Mutational analysis of a nanobody designed against a Fulvivirga DjlA domain protein

The target was a co-chaperone DjlA N-terminal domain-containing protein from Fulvivirga. Its binding site was largely helical and combined a hydrophobic patch with acidic and basic side chains. All complexes were modelled, and the binding outcomes were predicted from them rather than measured.

Target sequence: MSDLIRNIKLEHFINLVSVAFADGFIEDVERECLEERAIELGLLPEQIMSVMANIENLEFIVPELSEAKEEQLADVVFMSMVDGNIEEKEYLLCLNIAERLELKKSDLDEVIALTKRLWSRNN

Starting nanobody (VHH) sequence: ELQLVESGGGLVQAGGSLTVSCAASGDTFSNYAMGWSRQAPGKERELVAEIDTDGGTNYADTVKGRFTISRDNAKNTLYLQMNSLKPEDTAMYYCAAGRLTGSRLVRHWGQGTQVTVSG

This is the structural model for those sequences.
């Protein structure tokens, strides 16, 4: 039996891709966000291509650390923004993800509010 | 990497005043929206006050009129002036910073400073 060394950053990226692909395709703006985030996470091109090649079989992997859960939620919120806003469909998705991460609605609403405020400053 | 260090916490009598501070280093402080959150034992963390890069502020209803957030970009320091303190204001107070990149929200937290209101 081979042992896998867990790669927390790769799992984080897999989760983002699986959320973006939830309805069967990835929007161009989501793809650009995912690509930039993968670089920031320090992933190798072959890791990125392997995830994308297996996109239909990705499973969401709940991180163990609280800091990782909060970072994951913040990235999902950012990716779900359109012009600094989240539509109802995307909000319900984010709420589902927050629940899976064992976070509360208040945690999600705080992240959304902060992201909206900063978005208006940057745009 | 932006680093945040809180100070100024302590024991104060109900009705009293206290200022807590947050010193920032390691990045350009003026690019960050800043805020204070607090957490009392056994309770969830709660946003207290925030101040954006241009000085706009927001406060939790529980502290409006009693607390004032301010920032001094020349000194890389965030402040929270707390007046008319109540025992329910007792908590660990955390400094927070946020900014967006093209791909994510960057958040930084300090280690916290304890404020205890007696009486």
């Amino acid at each position: 039996m081979s042992d896998l060394i867990r790669n927390i950053k790769l799992e984080h990226f897999i989760n983002l891709v699986s959320v973006a692909f939830a309805d069967g395709f990835i929007e161009d703006v989501e793809r650009e966000c995912l690509e930039e985030r993968a670089i920031e996470l320090g992933l190798l091109p072959e890791q990125i291509m392997s995830v994308m090649a297996n996109i239909e079989n990705l499973e969401f992997i709940v991180p163990e650390l609280s800091e990782a859960k909060e970072e994951q939620l913040a990235d999902v919120v950012f990716m779900s923004m359109v012009d600094g806003n989240i539509e109802e469909k995307e909000y319900l998705l984010c709420l589902n993800i927050a629940e899976r991460l064992e976070l509360k609605k208040s945690d999600l609403d705080e992240v959304i509010a902060l992201t909206k405020r900063l978005w208006s400053r940057n745009n | 990497e932006l680093q945040l260090v809180e100070s100024g916490g302590g024991l104060v009598q109900a009705g009293g005043s206290l200022t807590v501070s947050c010193a920032a280093s390691g990045d350009t402080f003026s690019n960050y929206a800043m805020g204070w959150s607090r957490q009392a034992p056994g309770k969830e963390r709660e946003l207290v006050a925030e101040i954006d890069t241009d000085g706009g502020t927001n406060y939790a209803d529980t502290v409006k009129g009693r607390f004032t957030i301010s920032r001094d970009n020349a000194k890389n320091t965030l402040y929270l002036q707390m007046n008319s303190l109540k025992p329910e204001d007792t908590a660990m107070y955390y400094c927070a910073a946020g900014r967006l990149t093209g791909s994510r929200l960057v958040r930084h937290w300090g280690q916290g400073t304890q404020v205890t209101v007696s009486g």

Residues were numbered sequentially along each chain, without an antibody numbering scheme. The starting binder met the target through framework residues Glu44 and Arg45 and through two of its complementarity-determining loops, CDR2 and CDR3. Each variant was built on the running best, initially the starting design, and compared with it.

(1) The variant combining glutamate 50 to aspartate with leucine 105 to isoleucine behaved as a compromised binder in the predictions. In the starting design, Glu50 in CDR2 formed a salt bridge with target Arg117, and Leu105 in CDR3 lay against target Ala74 and Leu114. The variant could not be placed reliably on the target. Aspartate's shorter reach, isoleucine's different branching or both may have been responsible.

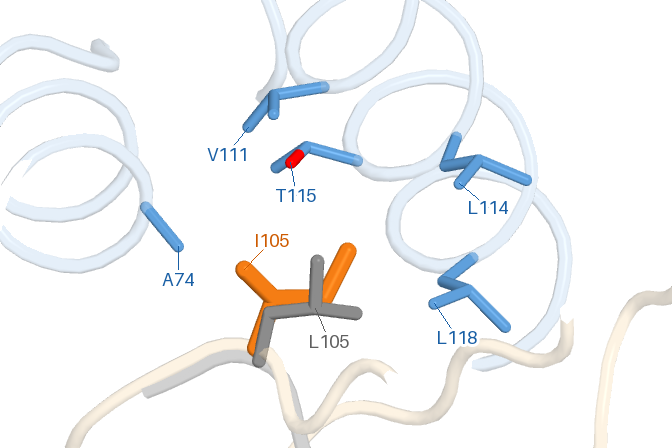
Leucine 105 (gray) to isoleucine (orange), with target residues including Ala74, Val111 and Leu114 in blue. Dashes in these pictures mark polar contacts in a single prediction; the description keeps to bonds found in a majority of the models.

(2) With serine 103 changed to asparagine, the predicted affinity hardly moved, and the mutation was not kept. Both polar side chains hydrogen-bonded from CDR3 to target Glu40, which probably explained the tie. Elsewhere, binder Asp54 stopped packing against target Arg121.

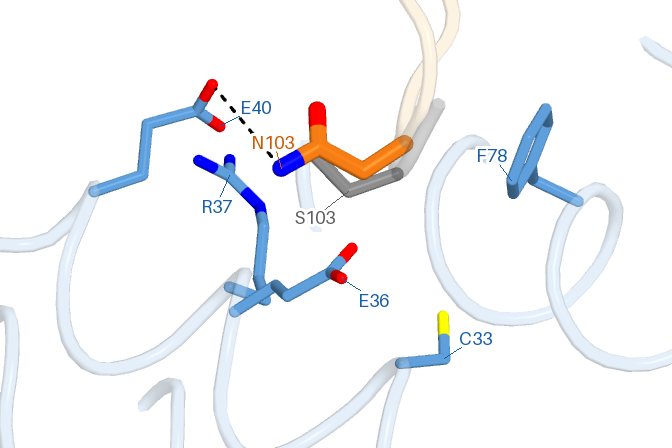
Serine 103 to asparagine, with target Glu36, Arg37 and Glu40.

(3) Following mutation of aspartate 54 to tyrosine and arginine 104 to alanine, the complex showed severely impaired predicted binding. Asp54 in CDR2 had formed a salt bridge with target Arg121, while Arg104 in CDR3 had paired with target Glu40 and rested against target Arg37. Both charges were removed, and no dependable binding geometry emerged, so the cost could not be assigned to either mutation.

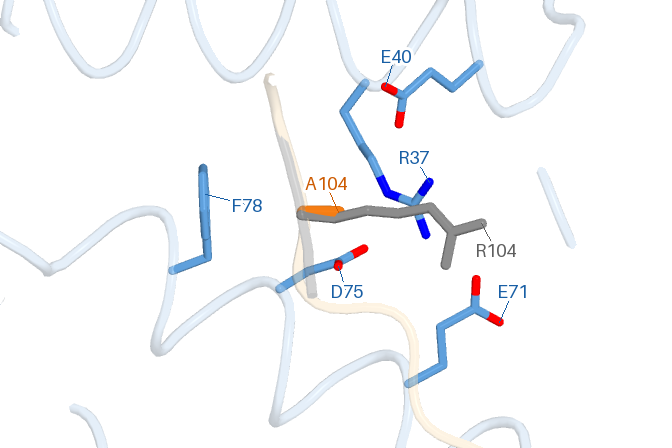
Arginine 104 to alanine, with target Arg37, Glu40 and Glu71.

(4) For the asparagine 58 to leucine variant, binding was expected to be much stronger, and it became the running best. Asn58 in CDR2 had made no persistent contact, and Leu58 only grazed target Arg117. Binder Glu50 lost its packing against that arginine, and binder Asp54 lost its packing and salt bridge with target Arg121. Leucine may have suited the aliphatic stem of Arg117, but the contacts did not explain so large a gain.

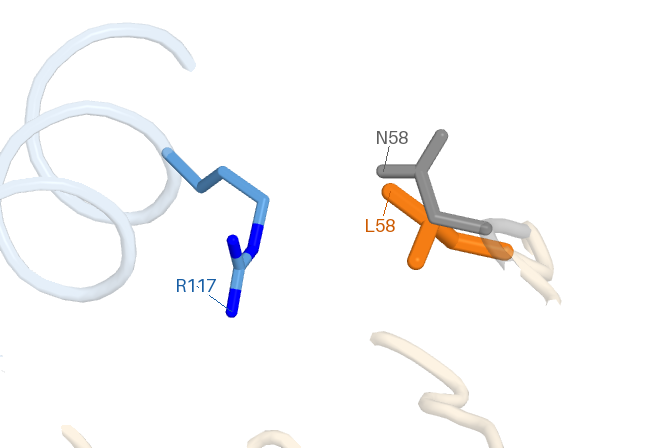
Asparagine 58 to leucine, with target Arg117.

(5) The variant carrying leucine 58 to histidine and arginine 104 to lysine was modelled as a much poorer binder. In the running best, Leu58 brushed target Arg117, and Arg104 lay against target Arg37 while pairing, in this model, with target Glu71. The variant had no reliable placement. Lysine kept the charge but lacked arginine's flat guanidinium group, and histidine was more polar than leucine; either difference could have mattered.

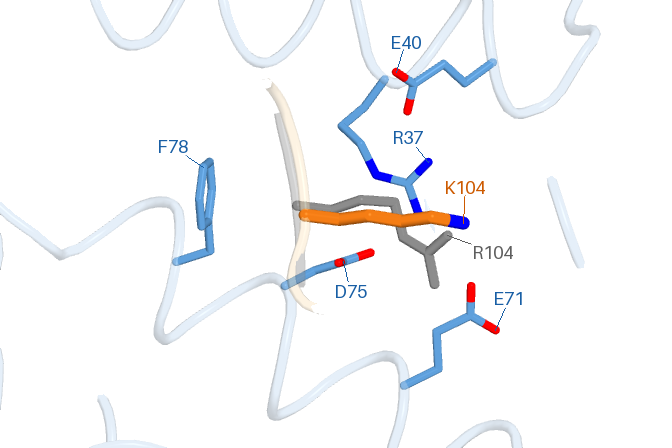
Arginine 104 to lysine, with target Arg37, Glu40 and Glu71.

(6) With leucine 58 changed to lysine, the computed affinity fell sharply. Lys58 kept the same marginal contact with target Arg117, so the loss plausibly came from placing a positive charge beside another.

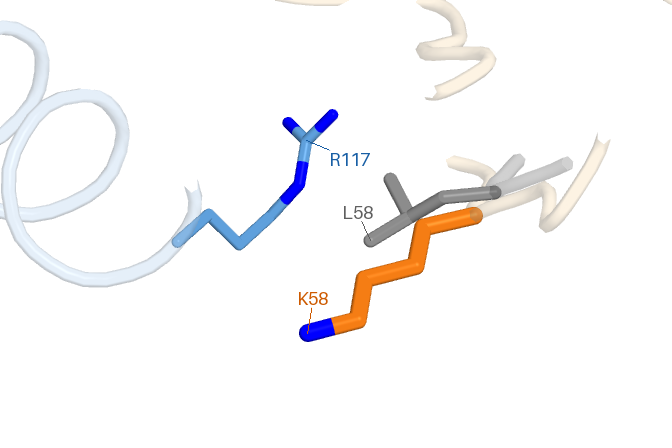
Leucine 58 to lysine, with target Arg117.

(7) Following mutation of glycine 98 to leucine and arginine 107 to tyrosine, both in CDR3, predicted binding was greatly impaired. Gly98 had lightly touched target Leu118, and Arg107 had formed a salt bridge with target Glu110 while leaning on target Leu114. No trustworthy complex was obtained. Crowding at position 98 and the missing charge at position 107 were both possible causes.

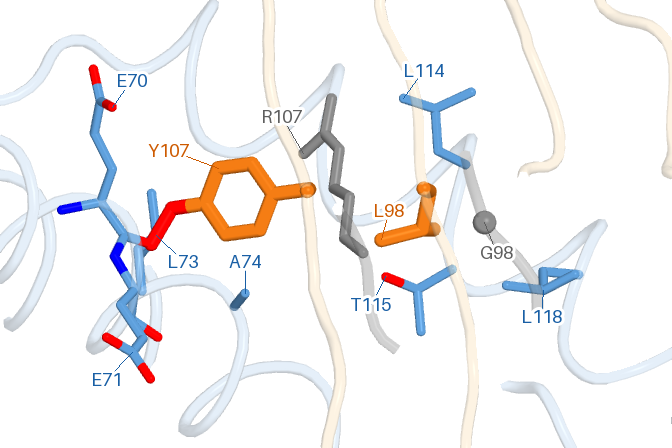
Glycine 98 to leucine and arginine 107 to tyrosine, with target Glu70, Ala74, Leu114 and Leu118.

(8) For the variant with glycine 102 to proline and serine 103 to glutamate, binding was expected to be stronger, and both CDR3 mutations were carried forward. Gly102 had skimmed target Glu36 and Phe78, whereas Pro102 skimmed only Phe78. Glu103 gave up serine's packing against target Glu36 and its hydrogen bond to target Glu40, and brought a negative charge near both. These contacts did not account for the gain. Proline may have stiffened the loop, but neither mutation was tested alone.

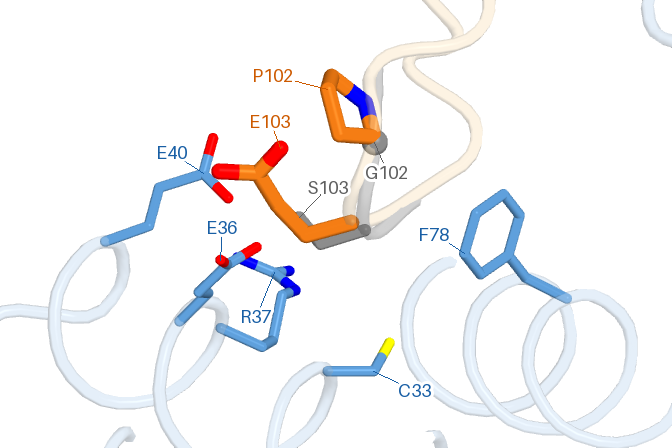
Glycine 102 to proline and serine 103 to glutamate, with target Glu36, Glu40 and Phe78.

(9) The alanine 33 to serine variant was predicted to be about equivalent to the running best and was not retained. Either CDR1 residue made only glancing contact with target Leu118, and the added hydroxyl found no hydrogen-bonding partner on the target.

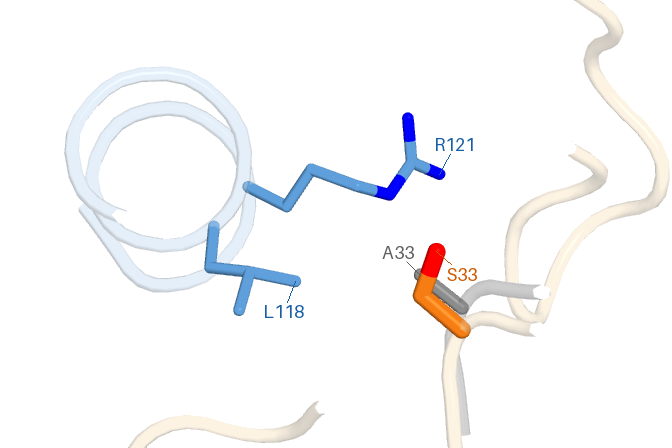
Alanine 33 to serine, with target Leu118 and Arg121.

(10) With arginine 104 changed to asparagine, the predicted affinity dropped steeply. Arg104 had formed a salt bridge with target Glu40 and packed against target Arg37 despite their shared charge. The variant could not be positioned with confidence, suggesting that a short, neutral amide could not replace those interactions.

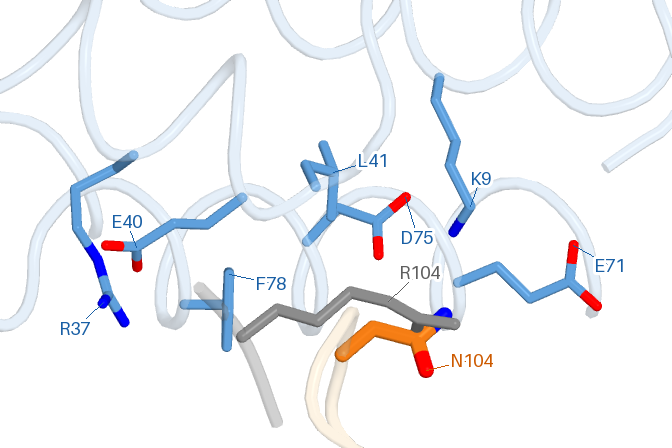
Arginine 104 to asparagine, with target Arg37, Glu40, Glu71 and Asp75.

(11) Following mutation of arginine 104 to histidine, the modelled complex showed impaired binding. His104 still packed against target Arg37 and added a hydrogen bond to it, and binder Glu103 gained packing against target Glu36. The salt bridge to target Glu40 was lost, however, and the new contacts apparently did not make up for it.

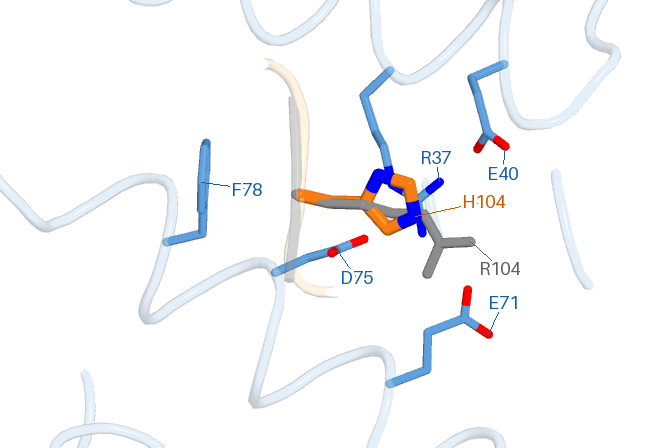
Arginine 104 to histidine, with target Arg37, Glu40 and Phe78.

(12) For the leucine 100 to threonine variant, binding was expected to be far weaker than that of the running best. Leu100 in CDR3 had nestled against target Phe78, Leu118 and Trp119, and the variant yielded no reliable bound structure. Threonine was probably too small and polar to cover this hydrophobic patch.

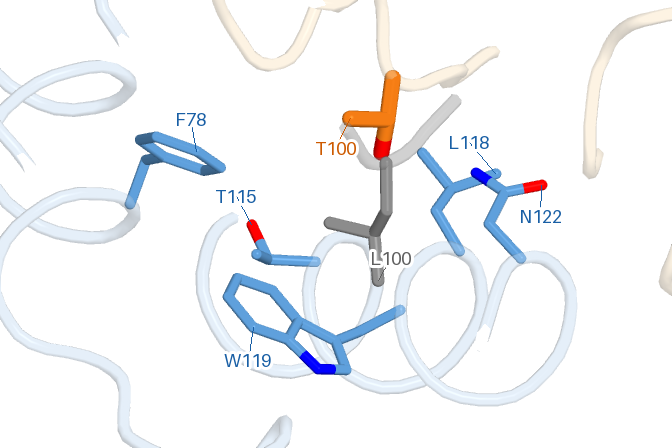
Leucine 100 to threonine, with target Phe78, Leu118 and Trp119.

(13) The glycine 98 to alanine variant behaved as an improved binder in the predictions and became the running best. Where Gly98 had only brushed target Leu118, Ala98 packed against target Leu114. The added methyl group likely filled a small gap beside the hydrophobic surface.

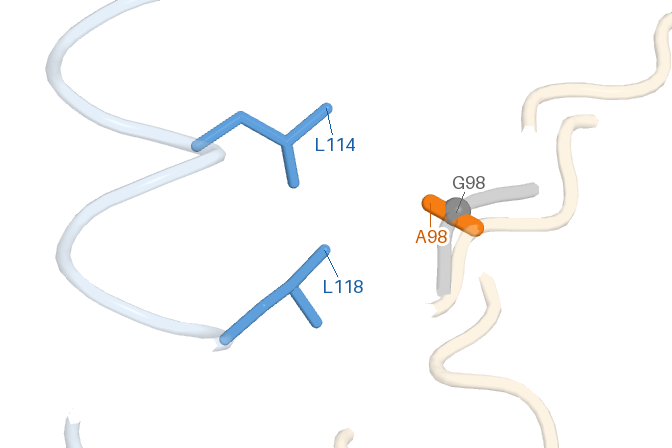
Glycine 98 to alanine, with target Leu114 and Leu118.

(14) With threonine 53 changed to serine and arginine 107 to tyrosine, the computed affinity fell markedly. Position 53 in CDR2 lost its faint contact with target Arg121. Tyr107 packed against target Glu70, Ala74 and Leu114 but lacked arginine's salt bridge to target Glu110. Among other shifts, binder Leu100 gained a backbone hydrogen bond to target Asn122, and binder Glu44 lost a salt bridge to target Lys104. The added contacts seemingly did not offset the lost charge pairs, although neither mutation was isolated.

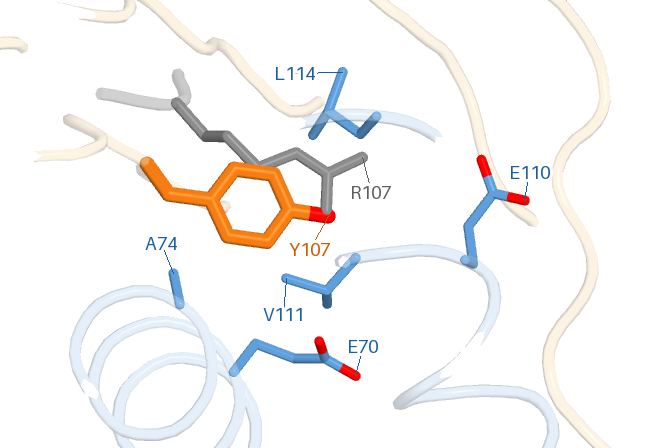
Arginine 107 to tyrosine, with target Glu70, Ala74, Glu110 and Leu114.

(15) Following mutation of aspartate 54 to arginine, predicted binding was essentially unchanged, and Asp54 was kept. The aspartate no longer made any persistent contact in the running best, and Arg54 only just reached target Arg121. This peripheral location probably explained why reversing the charge was tolerated.

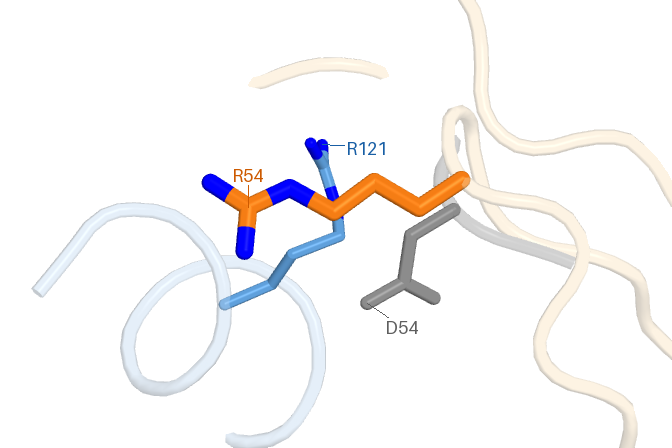
Aspartate 54 to arginine, with target Arg121.

(16) For the alanine 33 to leucine variant, binding was expected to be on par with that of the running best, which was retained. Leu33 turned a glancing contact with target Leu118 into packing, but this brought no predicted benefit, for reasons the contacts did not reveal.

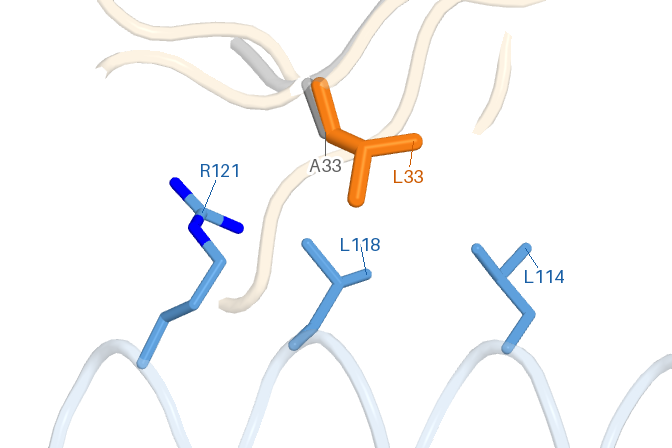
Alanine 33 to leucine, with target Leu114, Leu118 and Arg121.

The best design overall was variant 13, which carried asparagine 58 to leucine, glycine 98 to alanine, glycine 102 to proline and serine 103 to glutamate. Its interface was modelled with confidence, and it was predicted to bind far better than the starting design.

Final sequence: ELQLVESGGGLVQAGGSLTVSCAASGDTFSNYAMGWSRQAPGKERELVAEIDTDGGTLYADTVKGRFTISRDNAKNTLYLQMNSLKPEDTAMYYCAAARLTPERLVRHWGQGTQVTVSG

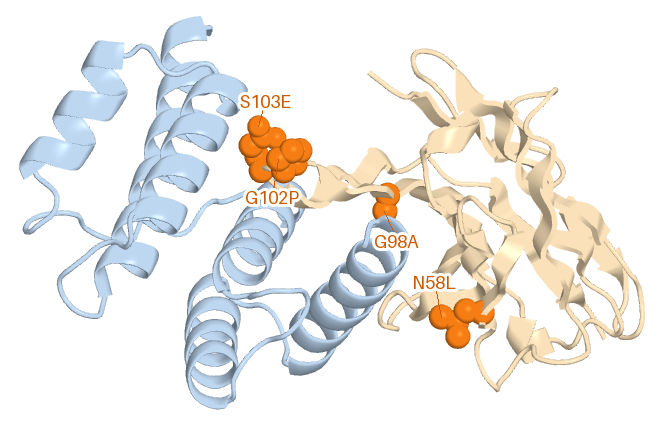
The final complex, with the target in pale blue, the binder in pale orange and side chains that differ from the start as orange spheres.

Overall, the predictions favored a binder whose CDR3 covered the target's hydrophobic patch with aliphatic side chains: Leu100 against target Phe78, Leu118 and Trp119, and Ala98 and Leu105 against target Leu114. They also favored leucine at binder position 58, beside target Arg117, and Pro102 with Glu103 as a pair. Around this core, salt bridges joined binder Arg104, Arg107, Glu50, Glu44 and Arg45 to target Glu40, Glu110, Arg117, Lys104 and Glu70, respectively. Of these, only the preference for arginine at position 104 was established by single mutations.

The predictions disfavored lysine at binder position 58, a small polar residue at 100 and shorter, largely uncharged residues at 104. Asp50, Leu98, Ile105 and Tyr107 in the binder also warranted caution, although they were tested only alongside other mutations. Binder positions 33 and 54 tolerated the single mutations tried but gained nothing from them.